Target: KhpA, an RNA-binding protein from unclassified Candidatus Peregrinibacteria (the chain shown may be one domain of it): MVKNADADREFIEFVLKQVAEFPDKVVIEKKKDEQGILLTVQVAKEDMGRVVGKSGRTAQALRTLLRLIGSVNSGEKVNLKIIEPSGEEMAETKEE

Starting nanobody, numbered sequentially along the chain: EVQLVESGGGLVQAGGSLRLSCVASGIAVSEHALAWYRQPPGNERDWVATIAETQIVYADSVKGRFTVSRDNAKNTLYLQMNSLEPEDTATYYCWDMYHRIWGQGTLVTVSS

The predicted pose of the binder on its target:
Amino acid sequence: MVKNADADREFIEFVLKQVAEFPDKVVIEKKKDEQGILLTVQVAKEDMGRVVGKSGRTAQALRTLLRLIGSVNSGEKVNLKIIEPSGEEMAETKEE
Amino acid sequence: EVQLVESGGGLVQAGGSLRLSCVASGIAVSEHALAWYRQPPGNERDWVATIAETQIVYADSVKGRFTVSRDNAKNTLYLQMNSLEPEDTATYYCWDMYHRIWGQGTLVTVSS
Repeated sequence: MVKNADADREFIEFVLKQVAEFPDKVVIEKKKDEQGILLTVQVAKEDMGRVVGKSGRTAQALRTLLRLIGSVNSGEKVNLKIIEPSGEEMAETKEE
Repeated sequence: EVQLVESGGGLVQAGGSLRLSCVASGIAVSEHALAWYRQPPGNERDWVATIAETQIVYADSVKGRFTVSRDNAKNTLYLQMNSLEPEDTATYYCWDMYHRIWGQGTLVTVSS
């Protein structure tokens, strides 16, 4: 059952733009593959700590809610990847 | 296999203009979020701009002077740099957000 196929993007975009000091620098890319939907997110360097949270707790909460939203609205598994826009070595975000 | 190849770097006087190219293979530039980064000599790599399907976002330091565009027929991403300053001296890199692939870089030197 598909109620709002873009609910996942809308949710993450809304949340990130509400908490970001630099909301105009929030970029979201949505791709679908055989493992489901991958939302890849870039935020300003200054917002990375807020988005990830202490010990990754904020990012984990976002992933949990996205999986629920995907299941309810599209029946798809939704995965979240948060990337750094800085020039430091690009840390691989954890999948799942 | 995804590859990105930058070109167009060189020596230019302050106030001048330069256009960098990033030719992609293995992806369509129209379908992927791509970015420009730069690494000044002896410094960390800095974000310059990101282009996605409906968004173009610039670092504040280049806003109004640099413009990102793409040519889907040539599968190429461009960075038009105007009003160049010595502080813009850096190796410029093209980057693919989804695959996390970097190009080899192209050096831009701005002399005063």

The structures and binding outcomes below are all computed estimates, not measurements, and would need experiments to confirm them.

## Trial 1

The starting design served as the first reference. Relative to it, A52V with V57T was predicted to make the nanobody a much poorer binder of the target. Both positions lie in CDR2. In the reference, A52 only grazed target V27, while V57 rested against target K25 and V27. No reliable placement was predicted for the candidate, so its new contacts are unknown. Threonine is more polar than valine and may have suited V27 less, but the two changes were not separated. The reference stayed in place.

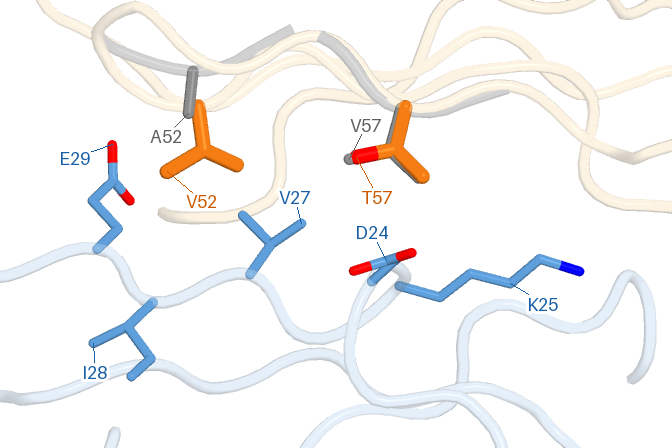
Close-up of A52V and V57T laid onto the earlier design's pose, with old side chains gray, new ones orange and target residues D24, K25, V27, I28 and E29 blue. Here and below, any dashes link polar atoms that lie close in one sampled model; some don't hold up in repeat predictions, and the text doesn't count them.

## Trial 2

For this binder, the combination of A52Y in CDR2 with W95L and Y98R in CDR3 was predicted to hinder binding severely. W95 had sat against target I83, and Y98 had covered target K31 and L38; A52 made only slight contact with V27. The candidate gave no dependable bound arrangement. One possible factor is charge: R98 brought a second positive side chain to a loop whose R100 already lay near target K81. The starting design remained the reference.

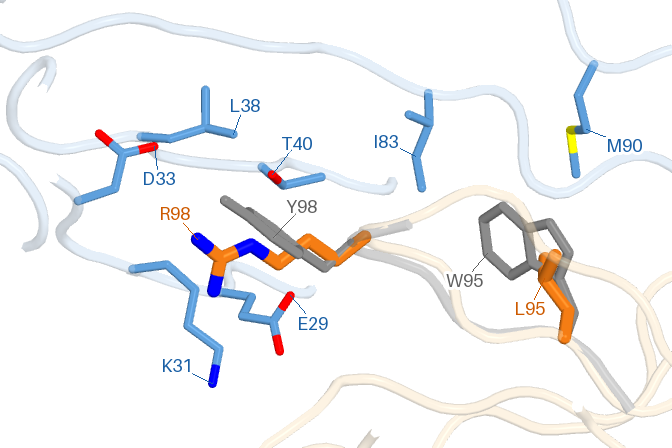
Close-up of Y98R and W95L laid onto the earlier design's pose, near target residues E29, K31, D33, L38, T40, I83 and M90.

## Trial 3

The complex formed by the target and the binder bearing M97L, Y98L and R100Q, all in CDR3, was predicted to be far looser than with the reference. M97 had nestled among target T40, V41, Q42 and I83, Y98 had covered K31 and L38, and R100 had placed its positive charge near that of K81. None of the replacements could be assigned a trustworthy contact. Leucine is shorter than tyrosine and may have covered K31 and L38 less well, though this was not isolated. The reference was unchanged.

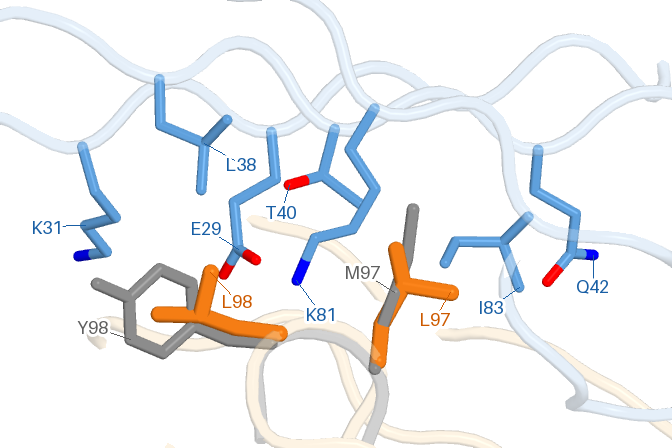
Close-up of M97L and Y98L near target residues E29, K31, L38, T40, Q42, K81 and I83.

## Trial 4

For the variant with H32R and A33Y in CDR1 and T50Y in CDR2, binding to the target was predicted to deteriorate greatly. H32 had leaned on target K31. A33 had lain against target E29, its backbone hydrogen-bonded to the same residue. T50 had touched V27 and hydrogen-bonded to Q42. The prediction did not settle on a binding arrangement for the candidate. Tyrosine is much larger than alanine or threonine, so crowding at these close contacts is a plausible cause. The starting design was kept as the reference.

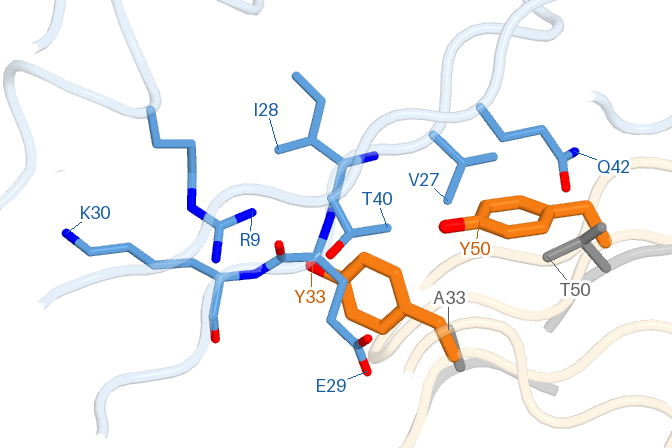
Close-up of A33Y and T50Y laid onto the earlier design's pose, near target residues R9, V27, I28, E29, K30, T40 and Q42.

## Trial 5

Consider V57I in CDR2 together with M97L and R100K in CDR3, which was predicted to worsen binding greatly. The reference used V57 against target K25 and V27, and M97 against T40, V41, Q42 and I83, while R100 sat near the like-charged K81. The candidate's own contacts could not be read with any confidence. These were mild changes: two swapped one nonpolar side chain for another, and lysine kept the positive charge of arginine. The known contacts do not explain so large a drop. The reference did not move.

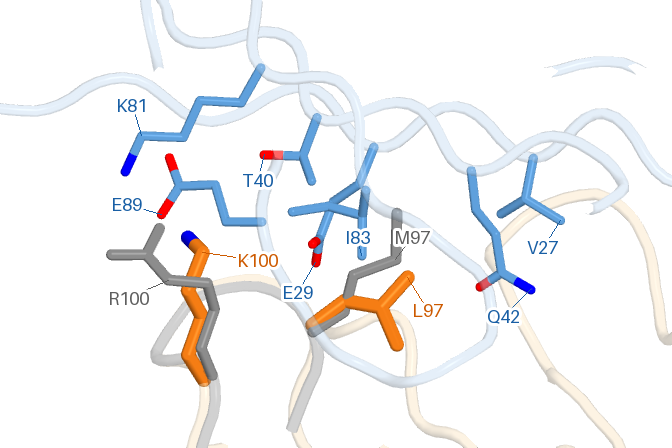
Close-up of R100K and M97L near target residues V27, E29, T40, Q42, K81, I83 and E89.

## Trial 6

Binding after A33K in CDR1 and W95L in CDR3 was predicted to be much weaker. A33 had kept close to target E29 through its small side chain and a backbone hydrogen bond, and W95 had covered target I83. Neither replacement could be placed reliably. Lysine could in principle attract the negative E29, yet it is far longer than alanine and may not have fitted in so close a spot. W95L might equally have contributed. The starting design was still the reference.

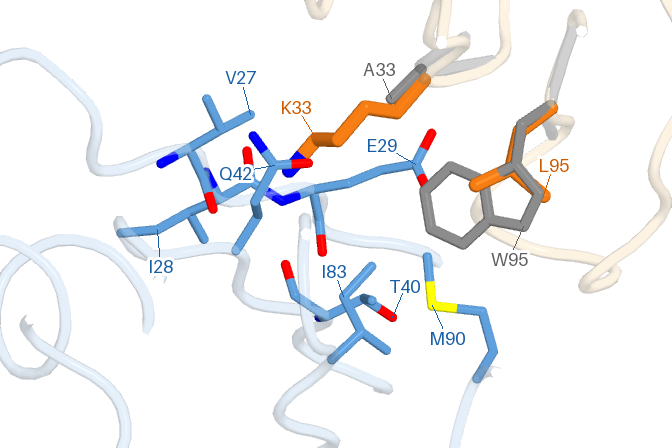
Close-up of A33K and W95L laid onto the earlier design's pose, near target residues V27, I28, E29, T40, Q42, I83 and M90.

## Trial 7

Relative to the reference, W95L, Y98R and R100S in CDR3 were together predicted to make the nanobody a better binder of the target. L95 left I83 and settled against target G87. R98 kept the contacts with K31 and L38, added E29, and formed a backbone hydrogen bond to K81. S100 hydrogen-bonded to K81, where R100 had only brought a like charge close. Unchanged M97 gained a backbone hydrogen bond to K81 but lost its contact with V41. Relief of the repulsion at K81 may have helped, though no single change can be credited. All three were carried forward into the new reference.

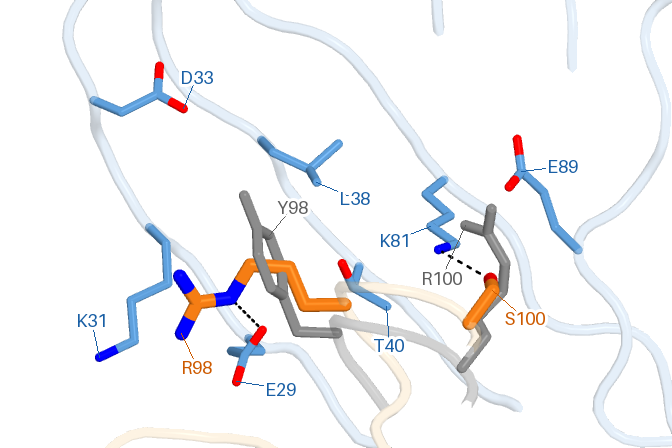
Close-up of Y98R and R100S near target residues E29, K31, D33, L38, T40, K81 and E89.

## Trial 8

For this binder, H32K in CDR1 with S100Y in CDR3 was predicted to hinder binding strongly. In the new reference, H32 made only light contact with target E29, and S100 hydrogen-bonded to target K81. The candidate yielded no believable interface. K32 would have added a positive charge in the neighborhood of target K31, a possible source of repulsion, but the loss of S100 could matter as much. The reference from trial 7 stood.

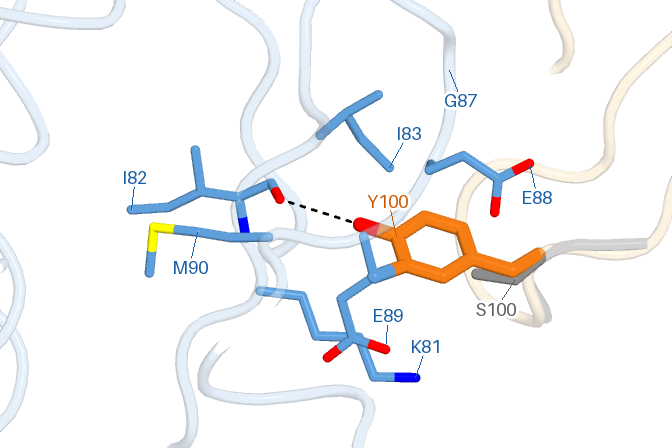
Close-up of S100Y near target residues K81, I82, I83, G87, E88, E89 and M90.

## Trial 9

The complex formed by the target and the binder bearing E31F in CDR1 with A52S and E53T in CDR2 was predicted to be looser than with the reference. This time the contacts could be followed. The backbone hydrogen bond from E31 to target K31 disappeared, leaving F31 with faint contact to E29 and K31. S52 touched V27 and E29 only lightly. E53 had formed a salt bridge with target R9, whereas T53 merely skimmed E29. Y37 in the framework gained a hydrogen bond to Q42, which evidently did not compensate. Threonine carries no charge to pair with R9, a likely part of the loss. The reference was retained.

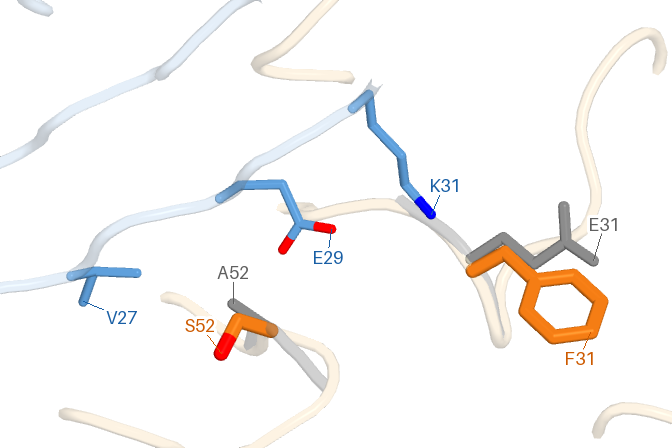
Close-up of E31F and A52S near target residues V27, E29 and K31.

## Trial 10

For the variant with Y58W in CDR2 and L95F in CDR3, binding to the target was predicted to deteriorate. Position 58 touched target K25 only slightly, before and after. L95 had rested on G87; F95 reached both G87 and I83. Meanwhile M97 lost its contact with target Q42. On contacts alone, the larger ring at 95 looked like a gain, so they do not clearly account for the poorer result. The trial 7 design continued as the reference.

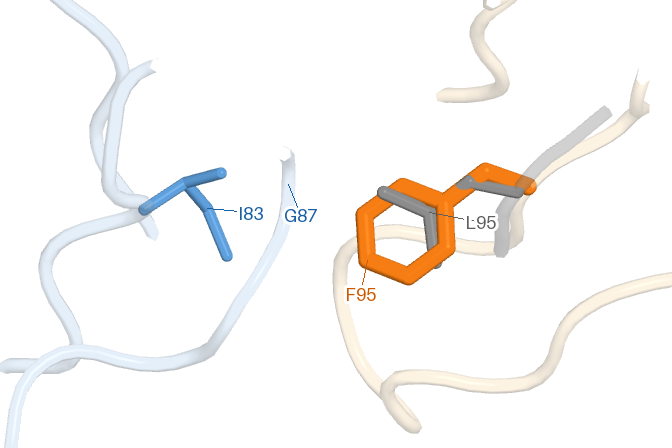
Close-up of L95F near target residues I83 and G87.

## Trial 11

Consider E31R with A33Q, both in CDR1, which was predicted to worsen binding greatly. E31 had given a backbone hydrogen bond to target K31, and A33 had sat snugly at E29 with a backbone hydrogen bond of its own. Neither new side chain had a contact that could be trusted. Arginine replaced a negative charge with a positive one near K31, so repulsion may have contributed; glutamine was also bulkier than the alanine it replaced. The reference held.

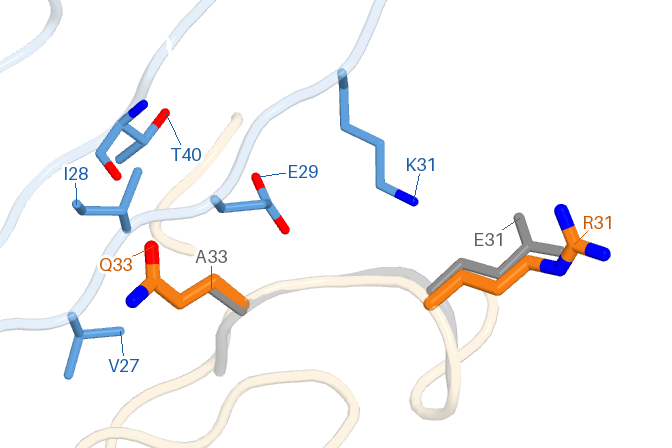
Close-up of A33Q and E31R laid onto the earlier design's pose, near target residues V27, I28, E29, K31 and T40.

## Trial 12

Binding after H32Y in CDR1 and M97L in CDR3 was predicted to be stronger. H32 had only brushed target E29, while Y32 lay against K31. L97 kept the backbone hydrogen bond to K81 and the contact with I83, but gave up those with T40 and Q42. Y37 gained a hydrogen bond to Q42. An aromatic ring can sit favorably against a lysine, so Y32 may have contributed, but the two changes were never tested apart. Both joined the reference.

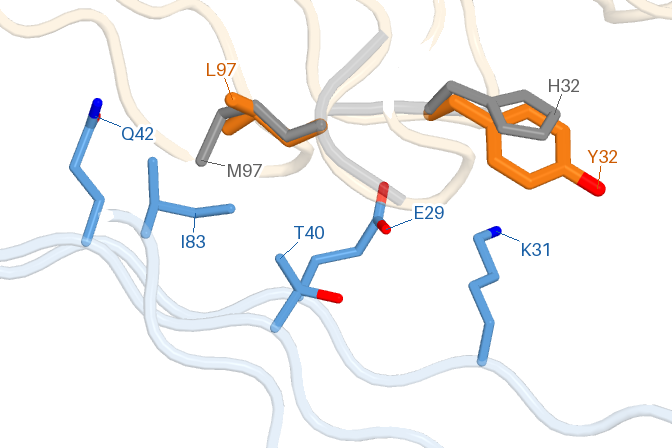
Close-up of M97L and H32Y near target residues E29, K31, T40, Q42 and I83.

## Trial 13

Relative to the reference, Y32R in CDR1, V57Y in CDR2 and R98W in CDR3 were together predicted to make a much poorer binder of the target. Y32 had covered target K31, and V57 had rested on K25 and V27. R98 had contacted K31 and L38, formed a salt bridge with D33 and made a backbone hydrogen bond to K81. The candidate could not be docked convincingly. Tryptophan has no charge with which to keep the D33 salt bridge, one likely cost among three changes. The trial 12 design remained the reference.

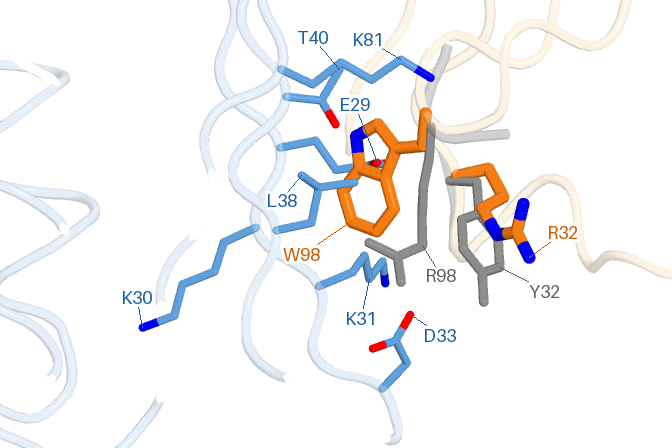
Close-up of R98W and Y32R laid onto the earlier design's pose, near target residues E29, K30, K31, D33, L38, T40 and K81.

## Trial 14

For this binder, E31A with Y32L in CDR1 was predicted to hinder binding severely. The two neighbors had both served target K31, E31 by a backbone hydrogen bond and Y32 by covering it with its ring. No stable picture of the altered loop on the target emerged. Leucine offers K31 neither an aromatic ring nor a polar group, which may be part of the reason. The effect of E31A was not isolated. The reference was left alone.

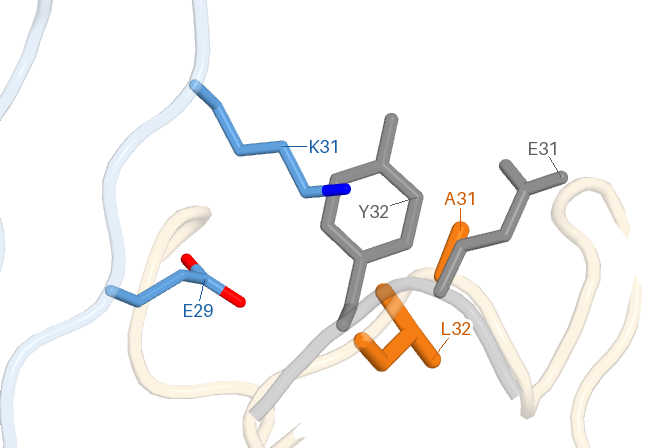
Close-up of E31A and Y32L laid onto the earlier design's pose, near target residues E29 and K31.

## Trial 15

The complex formed by the target and the binder bearing E53D in CDR2 and L97R in CDR3 was predicted to be far looser than with the reference. E53 no longer had a steady contact with the target, whereas L97 rested on I83 and hydrogen-bonded to K81 through its backbone. The candidate's interface could not be resolved. Arginine would have put a positive charge beside nonpolar I83 and near the positive K81, a plausible mismatch. The reference persisted.

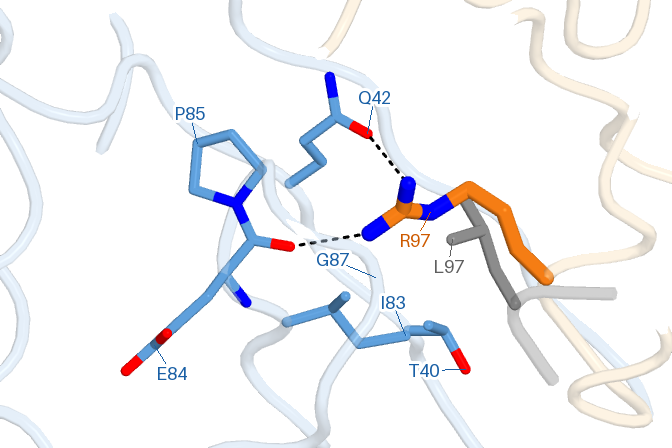
Close-up of L97R near target residues T40, Q42, I83, E84, P85 and G87.

## Trial 16

For the variant with V57G and Y58F in CDR2 and R98G in CDR3, binding to the target was predicted to deteriorate greatly. V57 had held against target K25 and V27, Y58 had touched K25 weakly, and R98 had bridged D33 while covering K31 and L38. No usable contacts were predicted for the replacements. Glycine has no side chain to take over the work of V57 or R98, which probably mattered, though their shares are unknown. The trial 12 design was still the reference.

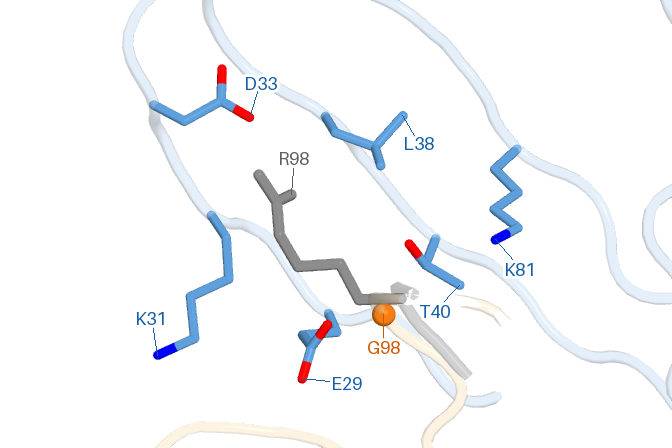
Close-up of R98G laid onto the earlier design's pose, near target residues E29, K31, D33, L38, T40 and K81.

## Trial 17

Consider A28I and Y32N in CDR1 with A52Y in CDR2, which was predicted to improve binding. Position 28 had no steady contact with the target before or after. N32 touched target E29 and K31 only lightly, a step down from Y32. Y52, however, lay against target I28 and E29, where A52 had just grazed V27. R98 exchanged its salt bridge with D33 for one with E29, while coming near the like charge of K31, and V57 lost its contact with V27. The larger Y52 side chain covering more of the target is a likely contributor, but it was not tested alone. All three changes entered the reference.

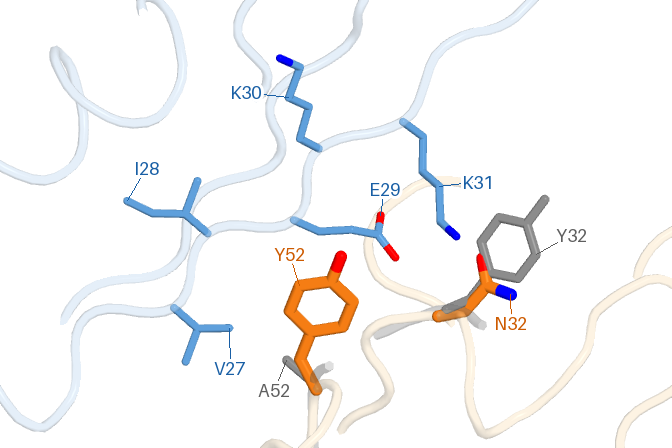
Close-up of A52Y and Y32N near target residues V27, I28, E29, K30 and K31.

## Trial 18

Binding after E31D in CDR1, Y58D in CDR2 and L95T in CDR3 was predicted to be much weaker. E31 had supplied its backbone hydrogen bond to target K31, Y58 had slight contact with K25, and L95 had rested on G87. The candidate's position on the target was too uncertain to interpret. D31 kept the negative charge, and D58 might even have attracted K25, so the earlier contacts do not explain the size of the fall. The trial 17 design stayed the reference.

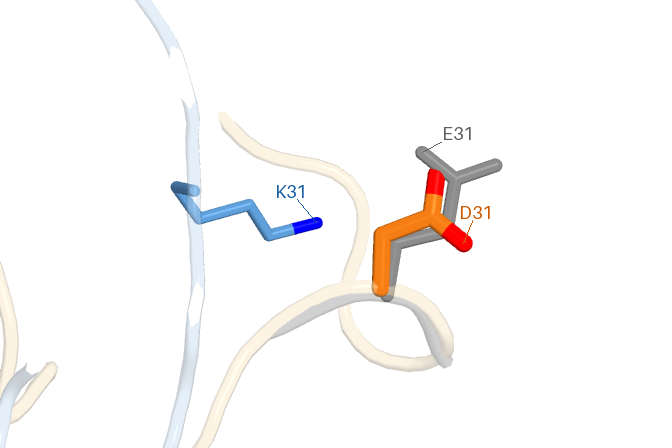
Close-up of E31D laid onto the earlier design's pose, near target residue K31.

## Trial 19

Relative to the reference, N32L in CDR1 with Y52F and Q55E in CDR2 was predicted to make a much poorer binder of the target. N32 had light contact with target E29 and K31, and Y52 lay against I28 and E29. The side chain of Q55 hydrogen-bonded to the backbone of V26 and also touched V27. These roles could not be traced in the candidate. Glutamate replaced a neutral side chain with a negative one, which may have disturbed the bond to V26, but any of the three changes could have contributed. The reference was not replaced.

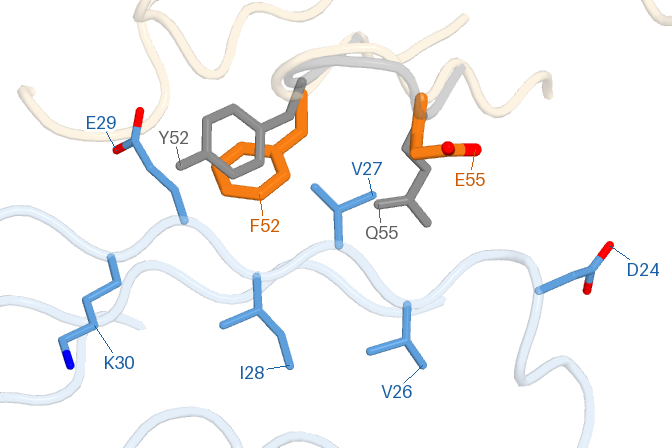
Close-up of Y52F and Q55E laid onto the earlier design's pose, near target residues D24, V26, V27, I28, E29 and K30.

## Overall best

The trial 17 candidate finished as the best design, predicted to bind far better than the start. It carried A28I, H32N, A52Y, W95L, M97L, Y98R and R100S.

Best design: EVQLVESGGGLVQAGGSLRLSCVASGIIVSENALAWYRQPPGNERDWVATIYETQIVYADSVKGRFTVSRDNAKNTLYLQMNSLEPEDTATYYCLDLRHSIWGQGTLVTVSS

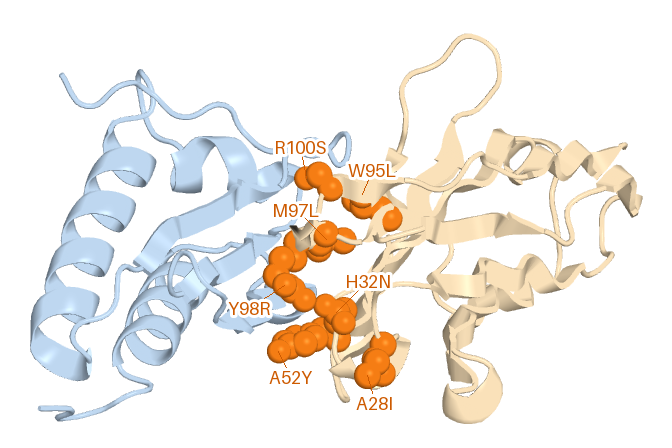
The whole final complex, with the target pale blue, the binder pale orange and the side chains that differ from the start shown as orange spheres.

## What this target wants from a binder

The predictions favor a CDR3 that matches a target surface rich in lysine but edged by acidic and nonpolar residues. Position 98 did best as arginine, able to pair with target E29 or D33 while covering L38; leucine, tryptophan and glycine all appeared in failed combinations. Position 97 favored a nonpolar side chain at I83, and arginine there fared badly. Position 95 favored leucine at G87 over phenylalanine or threonine. At 100, small, polar serine suited K81; extra positive charge there is best avoided.

In CDR2, tyrosine at 52 was favored for covering I28 and E29, although it had failed in earlier company. V57, T50 and Q55 are best kept: every combination that altered them fell sharply. In CDR1, the predictions favor a small residue at 33, close to E29, and glutamate at 31, whose backbone reaches K31. Position 32 accepted tyrosine and then asparagine, but lysine, arginine and leucine all sat in losing sets.

Framework residues Y37, R45, W47, D60 and W102 also made contacts, including salt bridges from D60 to K25 and from R45 to E88. They were never varied, so keeping them is simply the cautious choice. Because every trial combined changes, these preferences remain provisional: W95L, M97L, Y98R and A52Y each failed in one set and succeeded in another, so a side chain here should be judged together with its neighbors.